Engineer: The target is a DUF982 domain-containing protein from Rhizobium sp. Root1204, possibly a single domain of it: MPVRWREPVNIKAPVSGDVRVDGPFEALIVLLEEWPDLRGSGYVRARSMCRAAVAGHKDAEDARKIFVVAAKEAKLLH

The starting nanobody, numbered sequentially along its chain, is: QVQLQESGGGLVQAGGSLRLSCAASGRTSGIKQMGWFRKAPGKEREFVAAIYLVLGYAYYADSVKGRFAFSRDNAKNTVYLQMNSLKPEDTAVYYCVAHSGVNSISDAPESYDYWGQGTQVTVSS

The predicted pose of the binder on its target:
Amino acid sequence: MPVRWREPVNIKAPVSGDVRVDGPFEALIVLLEEWPDLRGSGYVRARSMCRAAVAGHKDAEDARKIFVVAAKEAKLLH
Amino acid sequence: QVQLQESGGGLVQAGGSLRLSCAASGRTSGIKQMGWFRKAPGKEREFVAAIYLVLGYAYYADSVKGRFAFSRDNAKNTVYLQMNSLKPEDTAVYYCVAHSGVNSISDAPESYDYWGQGTQVTVSS
């Protein structure tokens, strides 16, 4: 089964609305398909880190930290 | 509204192979996961496999790992389940399933929004 974060990240995605992001697989889906058009360096780092985490090359909890930073920059945290 | 149509079921001898297909039609742009459940007589519906469509990562029940393989057609809303080394215990109605939400793949039937009508797979001794 897909790796999950110890704590999920709850976001308000532009299309899907409230989304509970349970791990790097769901985070990568949100980054690829649900992210707002205004994309800064946080988005780029989170996409790269989540891709590495789903491939098993980076720690899933490290990906969570970078995803939270990106979500804050995009104003998706609630 | 999403419709799922399974095909490829049938009768096969133990050790044989079948490939199931599932075509999705309707408002498919929001579908995030597709997968398969099966129901044998006298048993509850059992998770078989599911895939994150955009990522291409698939997950399998322990009972089918190494024998079943998931794939998809990028040009179509169609997924496949290649079933090898079939056993009589694999005899069941196989249902294609889909989910539109961004959620982890789950083995719970209630996690899936859309269900096909099923295709019978029968594995004889």
């Amino acid at each position: 089964m897909p790796v999950r974060w110890r704590e999920p990240v709850n976001i308000k995605a532009p299309v899907s609305g409230d989304v509970r992001v349970d791990g790097p697989f769901e985070a990568l889906i949100v980054l690829l398909e649900e992210w707002p058009d205004l994309r800064g360096s946080g988005y780029v780092r989170a996409r790269s880190m989540c891709r590495a985490a789903v491939a098993g090359h980076k720690d899933a909890e490290d990906a969570r930290k970078i995803f939270v930073v990106a979500a804050k920059e995009a104003k998706l945290l609630h | 509204q999403v419709q799922l149509q399974e095909s490829g079921g049938g009768l096969v001898q133990a050790g044989g192979s079948l490939r199931l297909s599932c075509a999705a039609s309707g408002r498919t742009s929001g579908i995030k996961q597709m997968g398969w459940f099966r129901k044998a007589p006298g048993k509850e519906r059992e998770f078989v496999a599911a895939i994150y469509l955009v990522l291409g990562y698939a997950y399998y029940a322990d009972s089918v790992k190494g024998r079943f393989a998931f794939s998809r057609d990028n040009a179509k809303n169609t997924v496949y389940l290649q079933m090898n080394s079939l056993k009589p215990e694999d005899t069941a109605v196989y249902y294609c399933v889909a989910h539109s939400g961004v959620n982890s793949i789950s083995d719970a039937p209630e996690s899936y929004d859309y269900w096909g009508q099923g295709t019978q797979v029968t594995v004889s001794s």

Analyst: Everything said here about structures and binding comes from computation, not measurement.

Engineer: What does Lys32→Tyr + Tyr59→Glu + Ser104→Gln do to the nanobody?

Analyst: It is predicted to weaken binding greatly. In the parent, the best design so far, CDR1's Lys32 forms salt bridges with target Glu33 and Glu34. CDR2's Tyr59 lies against target Met1, Pro2 and Phe25, and CDR3's Ser104 hydrogen-bonds to target Glu26. The candidate has no reliable pose, perhaps because it removes a complementary charge and brings an acid to a nonpolar patch.

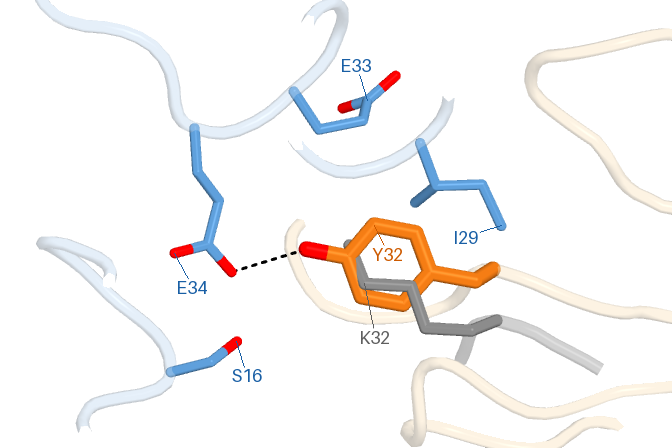
Binder Lys32→Tyr near Ile29, Glu33 and Glu34, with the old side chain gray, the new one orange and target residues blue. In every panel, a dashed line is a polar contact in that particular model; the discussion ignores those that don't recur across predictions.

Engineer: And Tyr52→Gly + Ser104→Asn + Ile105→Leu?

Analyst: That ranks far worse than the parent. CDR2's Tyr52 normally contacts target Pro2, Phe25 and Ile29 while hydrogen-bonding to Glu26, and CDR3's Ile105 also rests on Pro2. The candidate cannot be placed confidently. Glycine would leave a hole where the ring sits, though the other mutations may contribute.

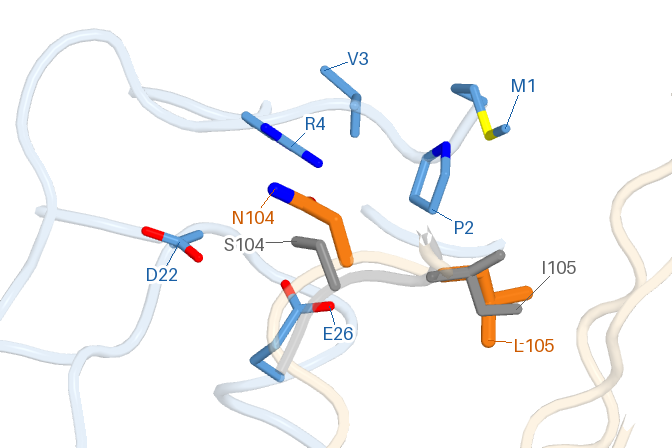
Ser104→Asn + Ile105→Leu overlaid on the parent's pose, near target Pro2, Arg4 and Glu26.

Engineer: How does Tyr52→Arg + Tyr57→Phe + Tyr59→Arg fare?

Analyst: The modelled interface deteriorates sharply, leaving no dependable arrangement. All three CDR2 tyrosines touch target Phe25 in the parent, with Tyr57 also reaching the target's Val54. Phenylalanine keeps a ring, but the arginines bring charge to a largely hydrophobic surface, which is plausibly costly.

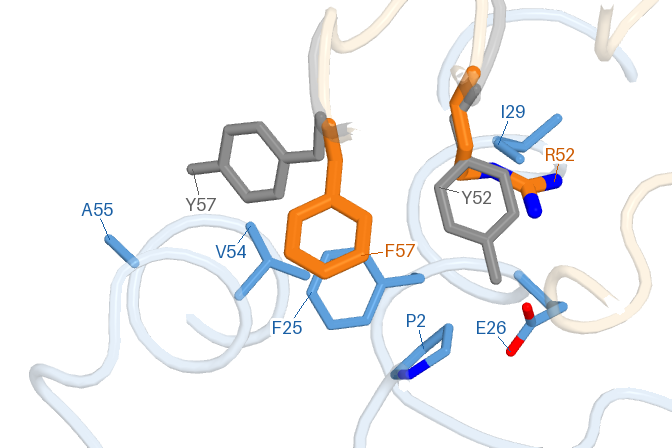
Tyr52→Arg + Tyr57→Phe superposed on the parent's pose, beside target Phe25, Glu26 and Val54.

Engineer: What about Tyr52→Leu + Val54→Phe in the binder?

Analyst: The pair is predicted to destabilize the complex severely. The binder's Val54, in CDR2, sits against Ile29 and Glu33 on a target helix. No trustworthy pose emerges, but phenylalanine could crowd that spot, and leucine cannot reproduce Tyr52's hydrogen bond to target Glu26.

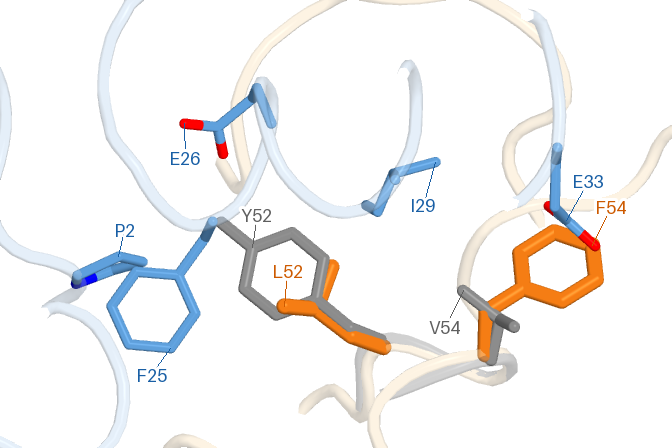
Tyr52→Leu + Val54→Phe laid onto the parent's pose, with target Glu26, Ile29 and Glu33.

Engineer: Where does Tyr52→Met + Ser104→Gly + Ile105→His land?

Analyst: It ranks much worse, and its placement is uncertain. Methionine is hydrophobic but lacks tyrosine's flat ring and hydroxyl. Glycine probably loosens CDR3, and histidine offers target Pro2 a more polar neighbor than isoleucine. Their effects cannot be separated.

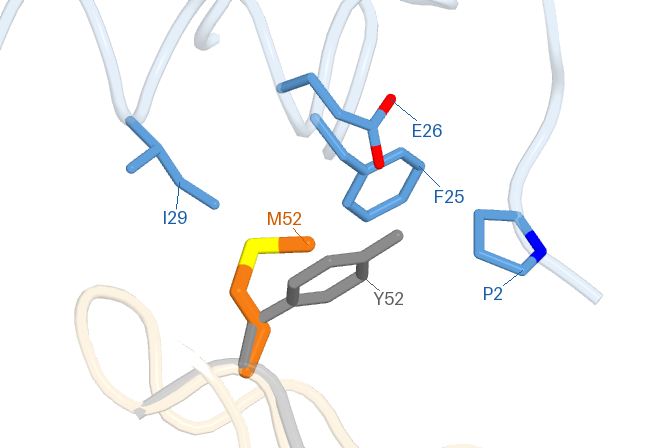
Tyr52→Met overlaid on the parent's pose, among target Pro2, Phe25, Glu26 and Ile29.

Engineer: What happens with Lys32→Arg + Asn103→Thr + Ser104→Gln?

Analyst: Predicted binding weakens substantially. Arginine retains the charge facing target Glu33 and Glu34, and CDR3's Asn103 only grazes target Glu26, so those mutations look mild. Glutamine may be too long for Ser104's place beside Glu26, but without a credible pose that remains a guess.

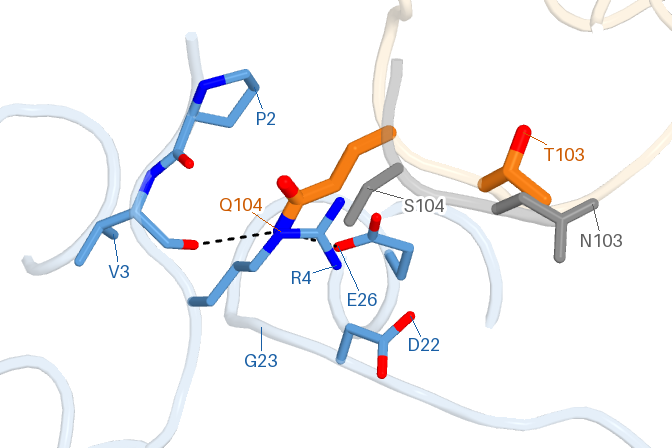
Asn103→Thr + Ser104→Gln near target Arg4, Asp22 and Glu26.

Engineer: And Tyr52→Ile + Leu55→Arg + Ile105→Glu?

Analyst: The modelled interface deteriorates badly. The parent's Leu55, in CDR2, nestles against target Phe25, Leu28 and Ile29. This candidate, which finds no settled position, puts charges at that hydrophobic site and beside target Pro2 while removing the Tyr52 ring. Any of those could be costly.

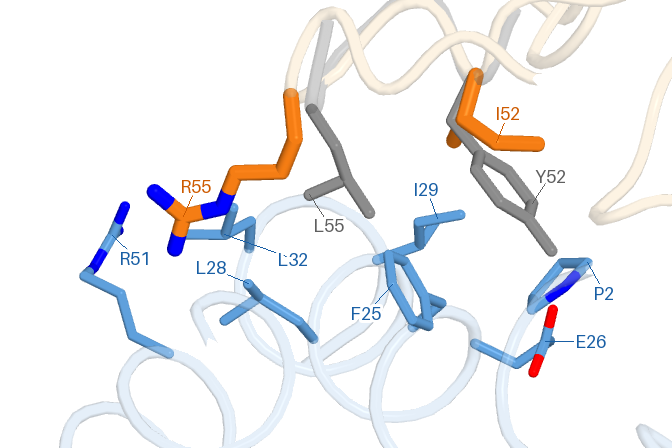
Tyr52→Ile + Leu55→Arg superposed on the parent's pose, near target Phe25, Leu28 and Ile29.

Engineer: How about Tyr57→Leu + Tyr59→Trp + Ser104→Lys?

Analyst: This set is predicted to destabilize the complex greatly, with no convincing pose. Leucine and tryptophan reshape the binder's cover over target Phe25. Lysine could in principle pair with target Glu26, but it may be too long for serine's space.

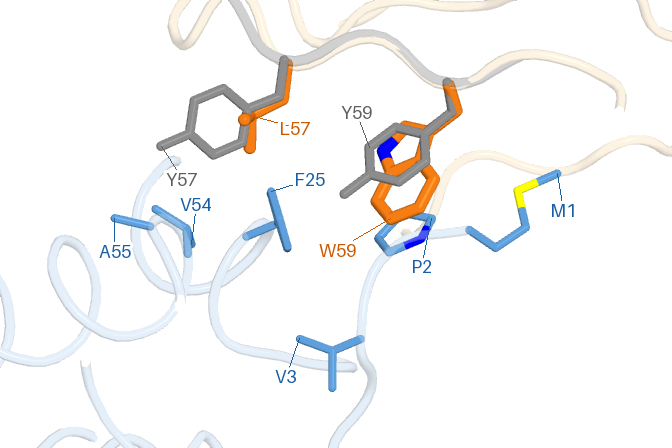
Tyr57→Leu + Tyr59→Trp laid onto the parent's pose, beside target Met1, Pro2 and Phe25.

Engineer: What comes of Ser104→Tyr + Ile105→Tyr?

Analyst: The candidate ranks far worse. Adjacent large rings replace the residues that meet target Glu26 and Pro2. Crowding is a reasonable inference, although the model gives no reliable geometry to confirm it.

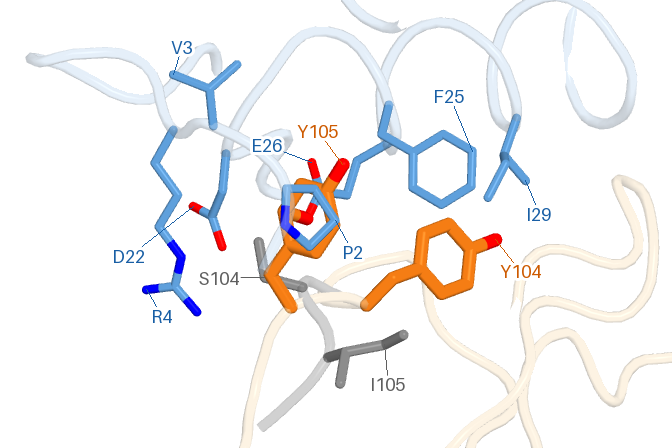
Ser104→Tyr + Ile105→Tyr near target Pro2, Arg4 and Glu26.

Engineer: What does Leu55→Ile + Val102→Ile + Ser104→Arg do?

Analyst: It is predicted to weaken binding considerably. In CDR3, Ile102 keeps valine's contacts with target Val19, Glu26, Ile29 and Val30, while Ile55 retains only Ile29. Arg104 trades serine's hydrogen bonding for a salt bridge to Glu26 and touches Pro2, but approaches the target's positive Arg4. Binder Asp107 pairs with Arg4 yet nears the target's negative Asp22. Binder Tyr57 shifts from target Val54 to Pro2, while binder Tyr52 and Val54 lose Pro2 and Ile29, respectively. Repulsion and lost packing may outweigh the new salt bridges.

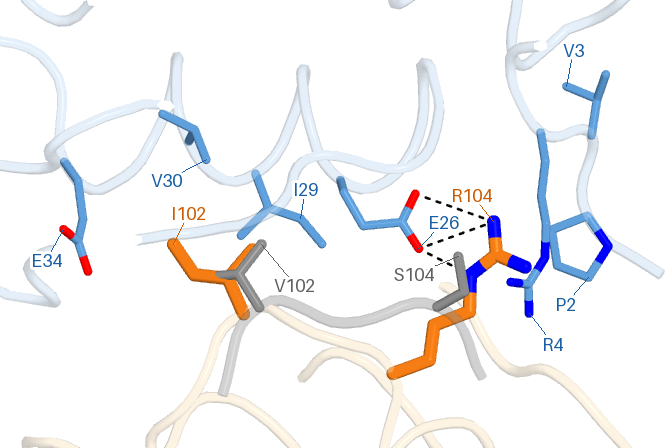
Val102→Ile + Ser104→Arg with target Arg4, Glu26, Ile29 and Val30.

Engineer: And Tyr57→Arg + Ser104→Asn + Asp107→Leu?

Analyst: The modelled interface deteriorates markedly, and no pose is well supported. Arginine replaces a ring lying on target Phe25 and Val54, and asparagine adds bulk beside Glu26. CDR3's Asp107 only brushes target Met1 in the parent, so its contacts explain little.

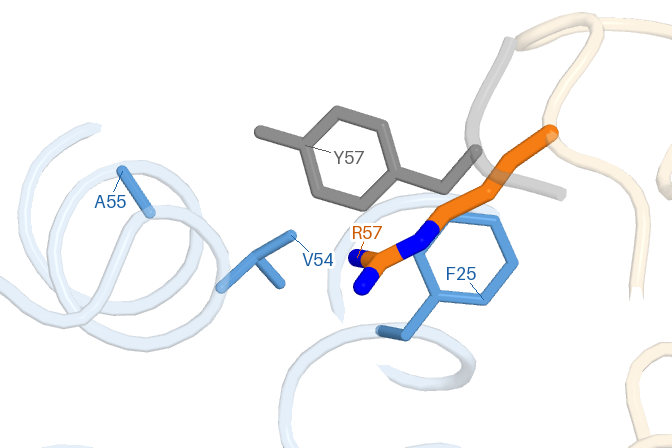
Tyr57→Arg beside target Phe25, Val54 and Ala55.

Engineer: How does Val102→Arg + Asn103→Arg compare?

Analyst: It ranks much worse, with no secure placement. Target glutamates lie nearby, but the parent's Val102 fits against nonpolar Val19, Ile29 and Val30 as well as Glu26. Long, charged side chains probably sacrifice that compact fit.

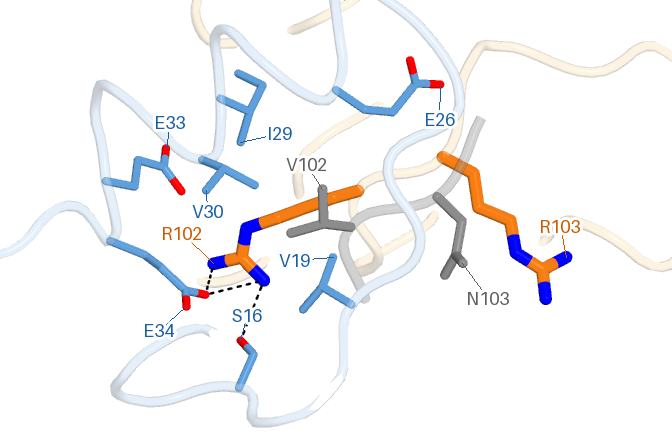
Val102→Arg + Asn103→Arg near target Val19, Glu26, Ile29 and Val30.

Engineer: What about Leu55→Ile + Tyr57→His + Tyr59→Phe?

Analyst: This combination is predicted to strengthen binding greatly and becomes the parent. Ile55 keeps target Leu28 but gives up Phe25 and Ile29. His57 stays on Phe25 without reaching target Val54, and Phe59 preserves the contacts with Met1, Pro2 and Phe25. The binder's Val54 newly meets target Leu32. Slightly smaller ring side chains may help CDR2 settle, but the contacts do not explain so large a gain, and no single mutation can claim it.

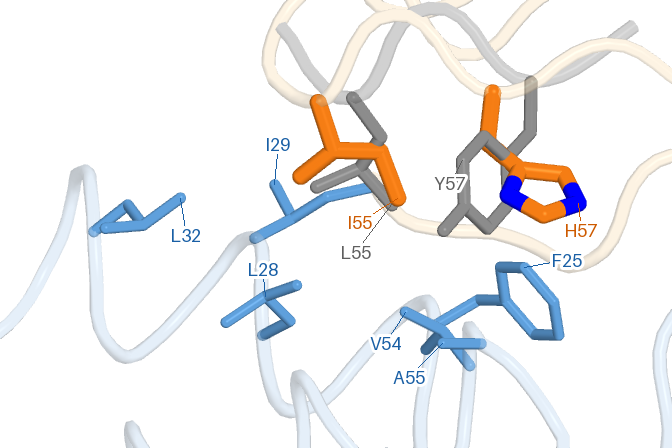
Leu55→Ile + Tyr57→His near target Phe25, Leu28, Ile29 and Leu32.

Engineer: From that parent, what does Val54→Thr + Ser104→Pro do?

Analyst: The modelled interface improves, and both mutations carry forward. Threonine, shaped much like valine, keeps the packing on target Ile29, Leu32 and Glu33 and adds a hydrogen bond to Glu33. Pro104 gives up serine's hydrogen bonding to Glu26 and instead rests against target Arg4, Asp22 and Glu26. Its compact ring may also stiffen CDR3. Either mutation, or both, could account for the gain.

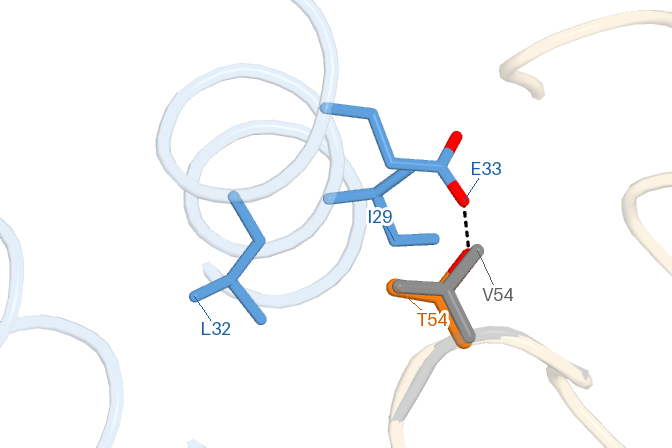
Binder Val54→Thr beside target Ile29, Leu32 and Glu33.

Engineer: And Ile55→Leu + Phe59→Tyr + Ile105→Thr?

Analyst: The complex is predicted to be strongly destabilized, with no reliable pose. The first two mutations restore starting residues where the parent meets target Leu28 and the Met1, Pro2 and Phe25 patch. Threonine offers Pro2 less hydrophobic surface than Ile105 does. That loss may compound the partial reversal of the CDR2 changes.

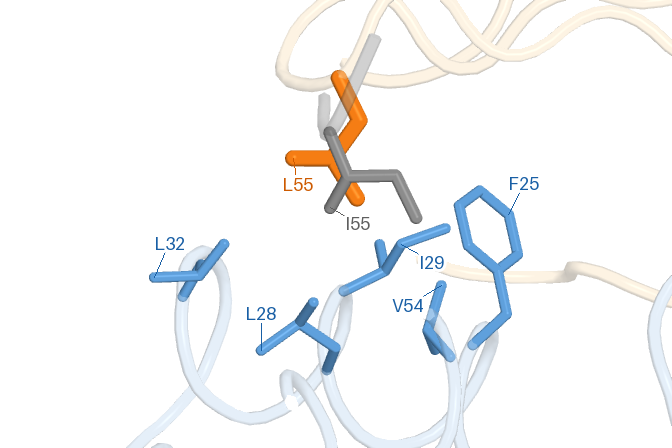
Ile55→Leu near target Phe25, Leu28 and Ile29.

Engineer: How does Pro104→Leu + Ile105→Trp + Ser106→Ala fare?

Analyst: It ranks far worse than the parent and cannot be positioned with confidence. CDR3's Ser106 makes only glancing contact with target Med1's position at the chain start. The likelier difficulties are losing proline's constraint and adding bulk against target Pro2, Arg4, Asp22 and Glu26.

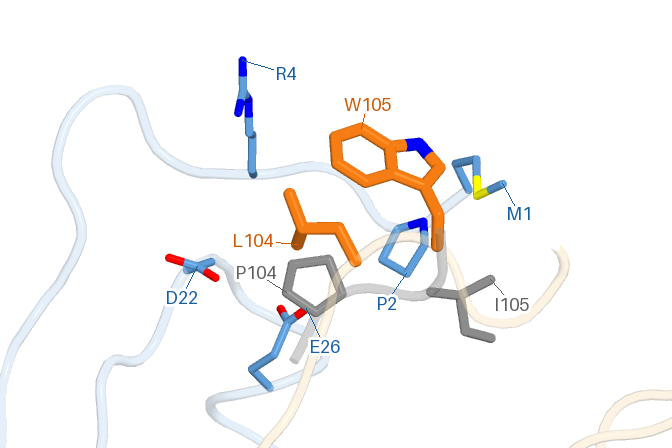
Pro104→Leu + Ile105→Trp near target Pro2, Arg4, Asp22 and Glu26.

Engineer: What happens with Tyr52→Phe + Thr54→Val?

Analyst: Predicted binding weakens sharply, and the pose becomes uncertain. Both mutations roughly preserve shape but remove a hydroxyl, Tyr52's bonded to target Glu26 and Thr54's to target Glu33. Earlier parents manage with valine at binder position 54, which casts suspicion on the tyrosine hydroxyl. Those parents also have Ser104 bonding to Glu26, however, so the cause is not isolated.

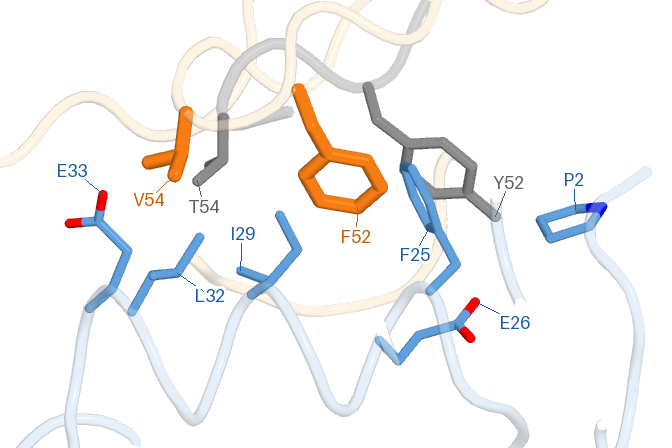
Tyr52→Phe + Thr54→Val with target Glu26, Ile29 and Glu33.

Engineer: And Tyr52→Asn + Phe59→Leu + Asn103→Ser?

Analyst: The modelled interface deteriorates severely, with no dependable pose. Two rings that share target Pro2 and Phe25 disappear together. Asparagine can donate hydrogen bonds but is probably too short to reach target Glu26 as tyrosine does. Binder Asn103 has little contact to lose.

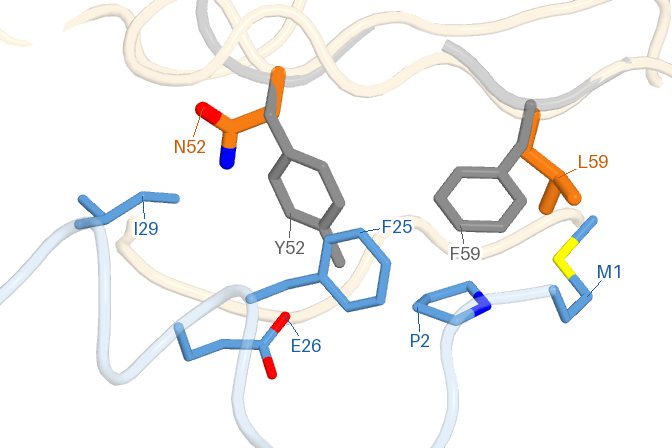
Tyr52→Asn + Phe59→Leu overlaid on the parent's pose, near target Met1, Pro2 and Phe25.

Engineer: What does Tyr52→Lys + Val102→Asn + Asn103→Phe give?

Analyst: It ranks far worse, again without a credible placement. Lysine might reach target Glu26 but cannot mimic the ring's packing. Asparagine makes Val102's contact with target Ile29 polar, and phenylalanine adds bulk at a peripheral position. Lost hydrophobic fit is a plausible explanation.

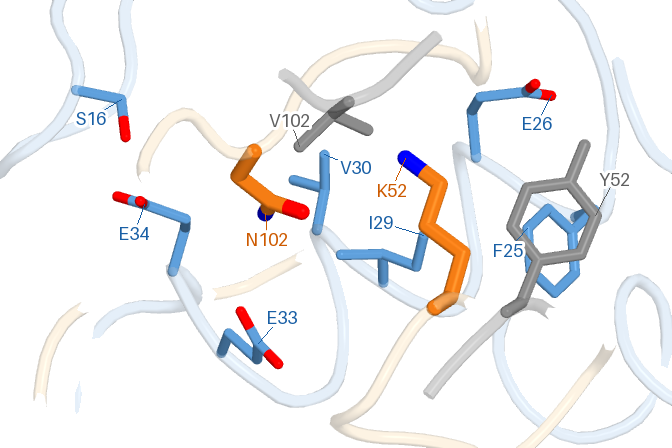
Tyr52→Lys + Val102→Asn near target Phe25, Glu26 and Ile29.

Engineer: Which design is best overall?

Analyst: The one carrying Val54→Thr + Leu55→Ile + Tyr57→His + Tyr59→Phe + Ser104→Pro. It ranks far better than the start, and its interface is predicted with confidence: QVQLQESGGGLVQAGGSLRLSCAASGRTSGIKQMGWFRKAPGKEREFVAAIYLTIGHAFYADSVKGRFAFSRDNAKNTVYLQMNSLKPEDTAVYYCVAHSGVNPISDAPESYDYWGQGTQVTVSS

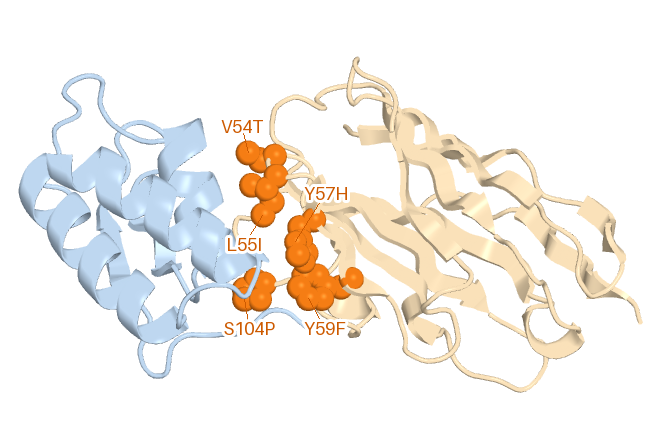
The whole final complex, with the target pale blue, the binder pale orange and side chains differing from the start as orange spheres.

Engineer: What does this target want from a binder?

Analyst: The predictions favor close hydrophobic packing on the target's Phe25 to Glu33 helix and its N-terminus, with polar partners for the glutamates. Binder Tyr52 appears central, its ring on Pro2, Phe25 and Ile29 and its hydroxyl on Glu26. Every candidate replacing it ranks far worse, though always with other mutations.

Around it, the models favor modest rings: His57 on target Phe25 and Val54, Phe59 on Met1, Pro2 and Phe25, and framework Phe47 on Met1. Branched hydrophobic side chains suit Ile55 against target Leu28, Val102 against Glu26 and Ile29, and Ile105 against Pro2. Target Glu33 takes a positive charge from Lys32 and a hydroxyl from Thr54, while compact Pro104 fits beside target Arg4, Asp22 and Glu26.

The predictions argue against charges on the nonpolar patches, bulky residues at binder positions 54, 104 and 105, and salt bridges that bring like charges together. Because the mutations come in groups, these preferences are inferred from combinations.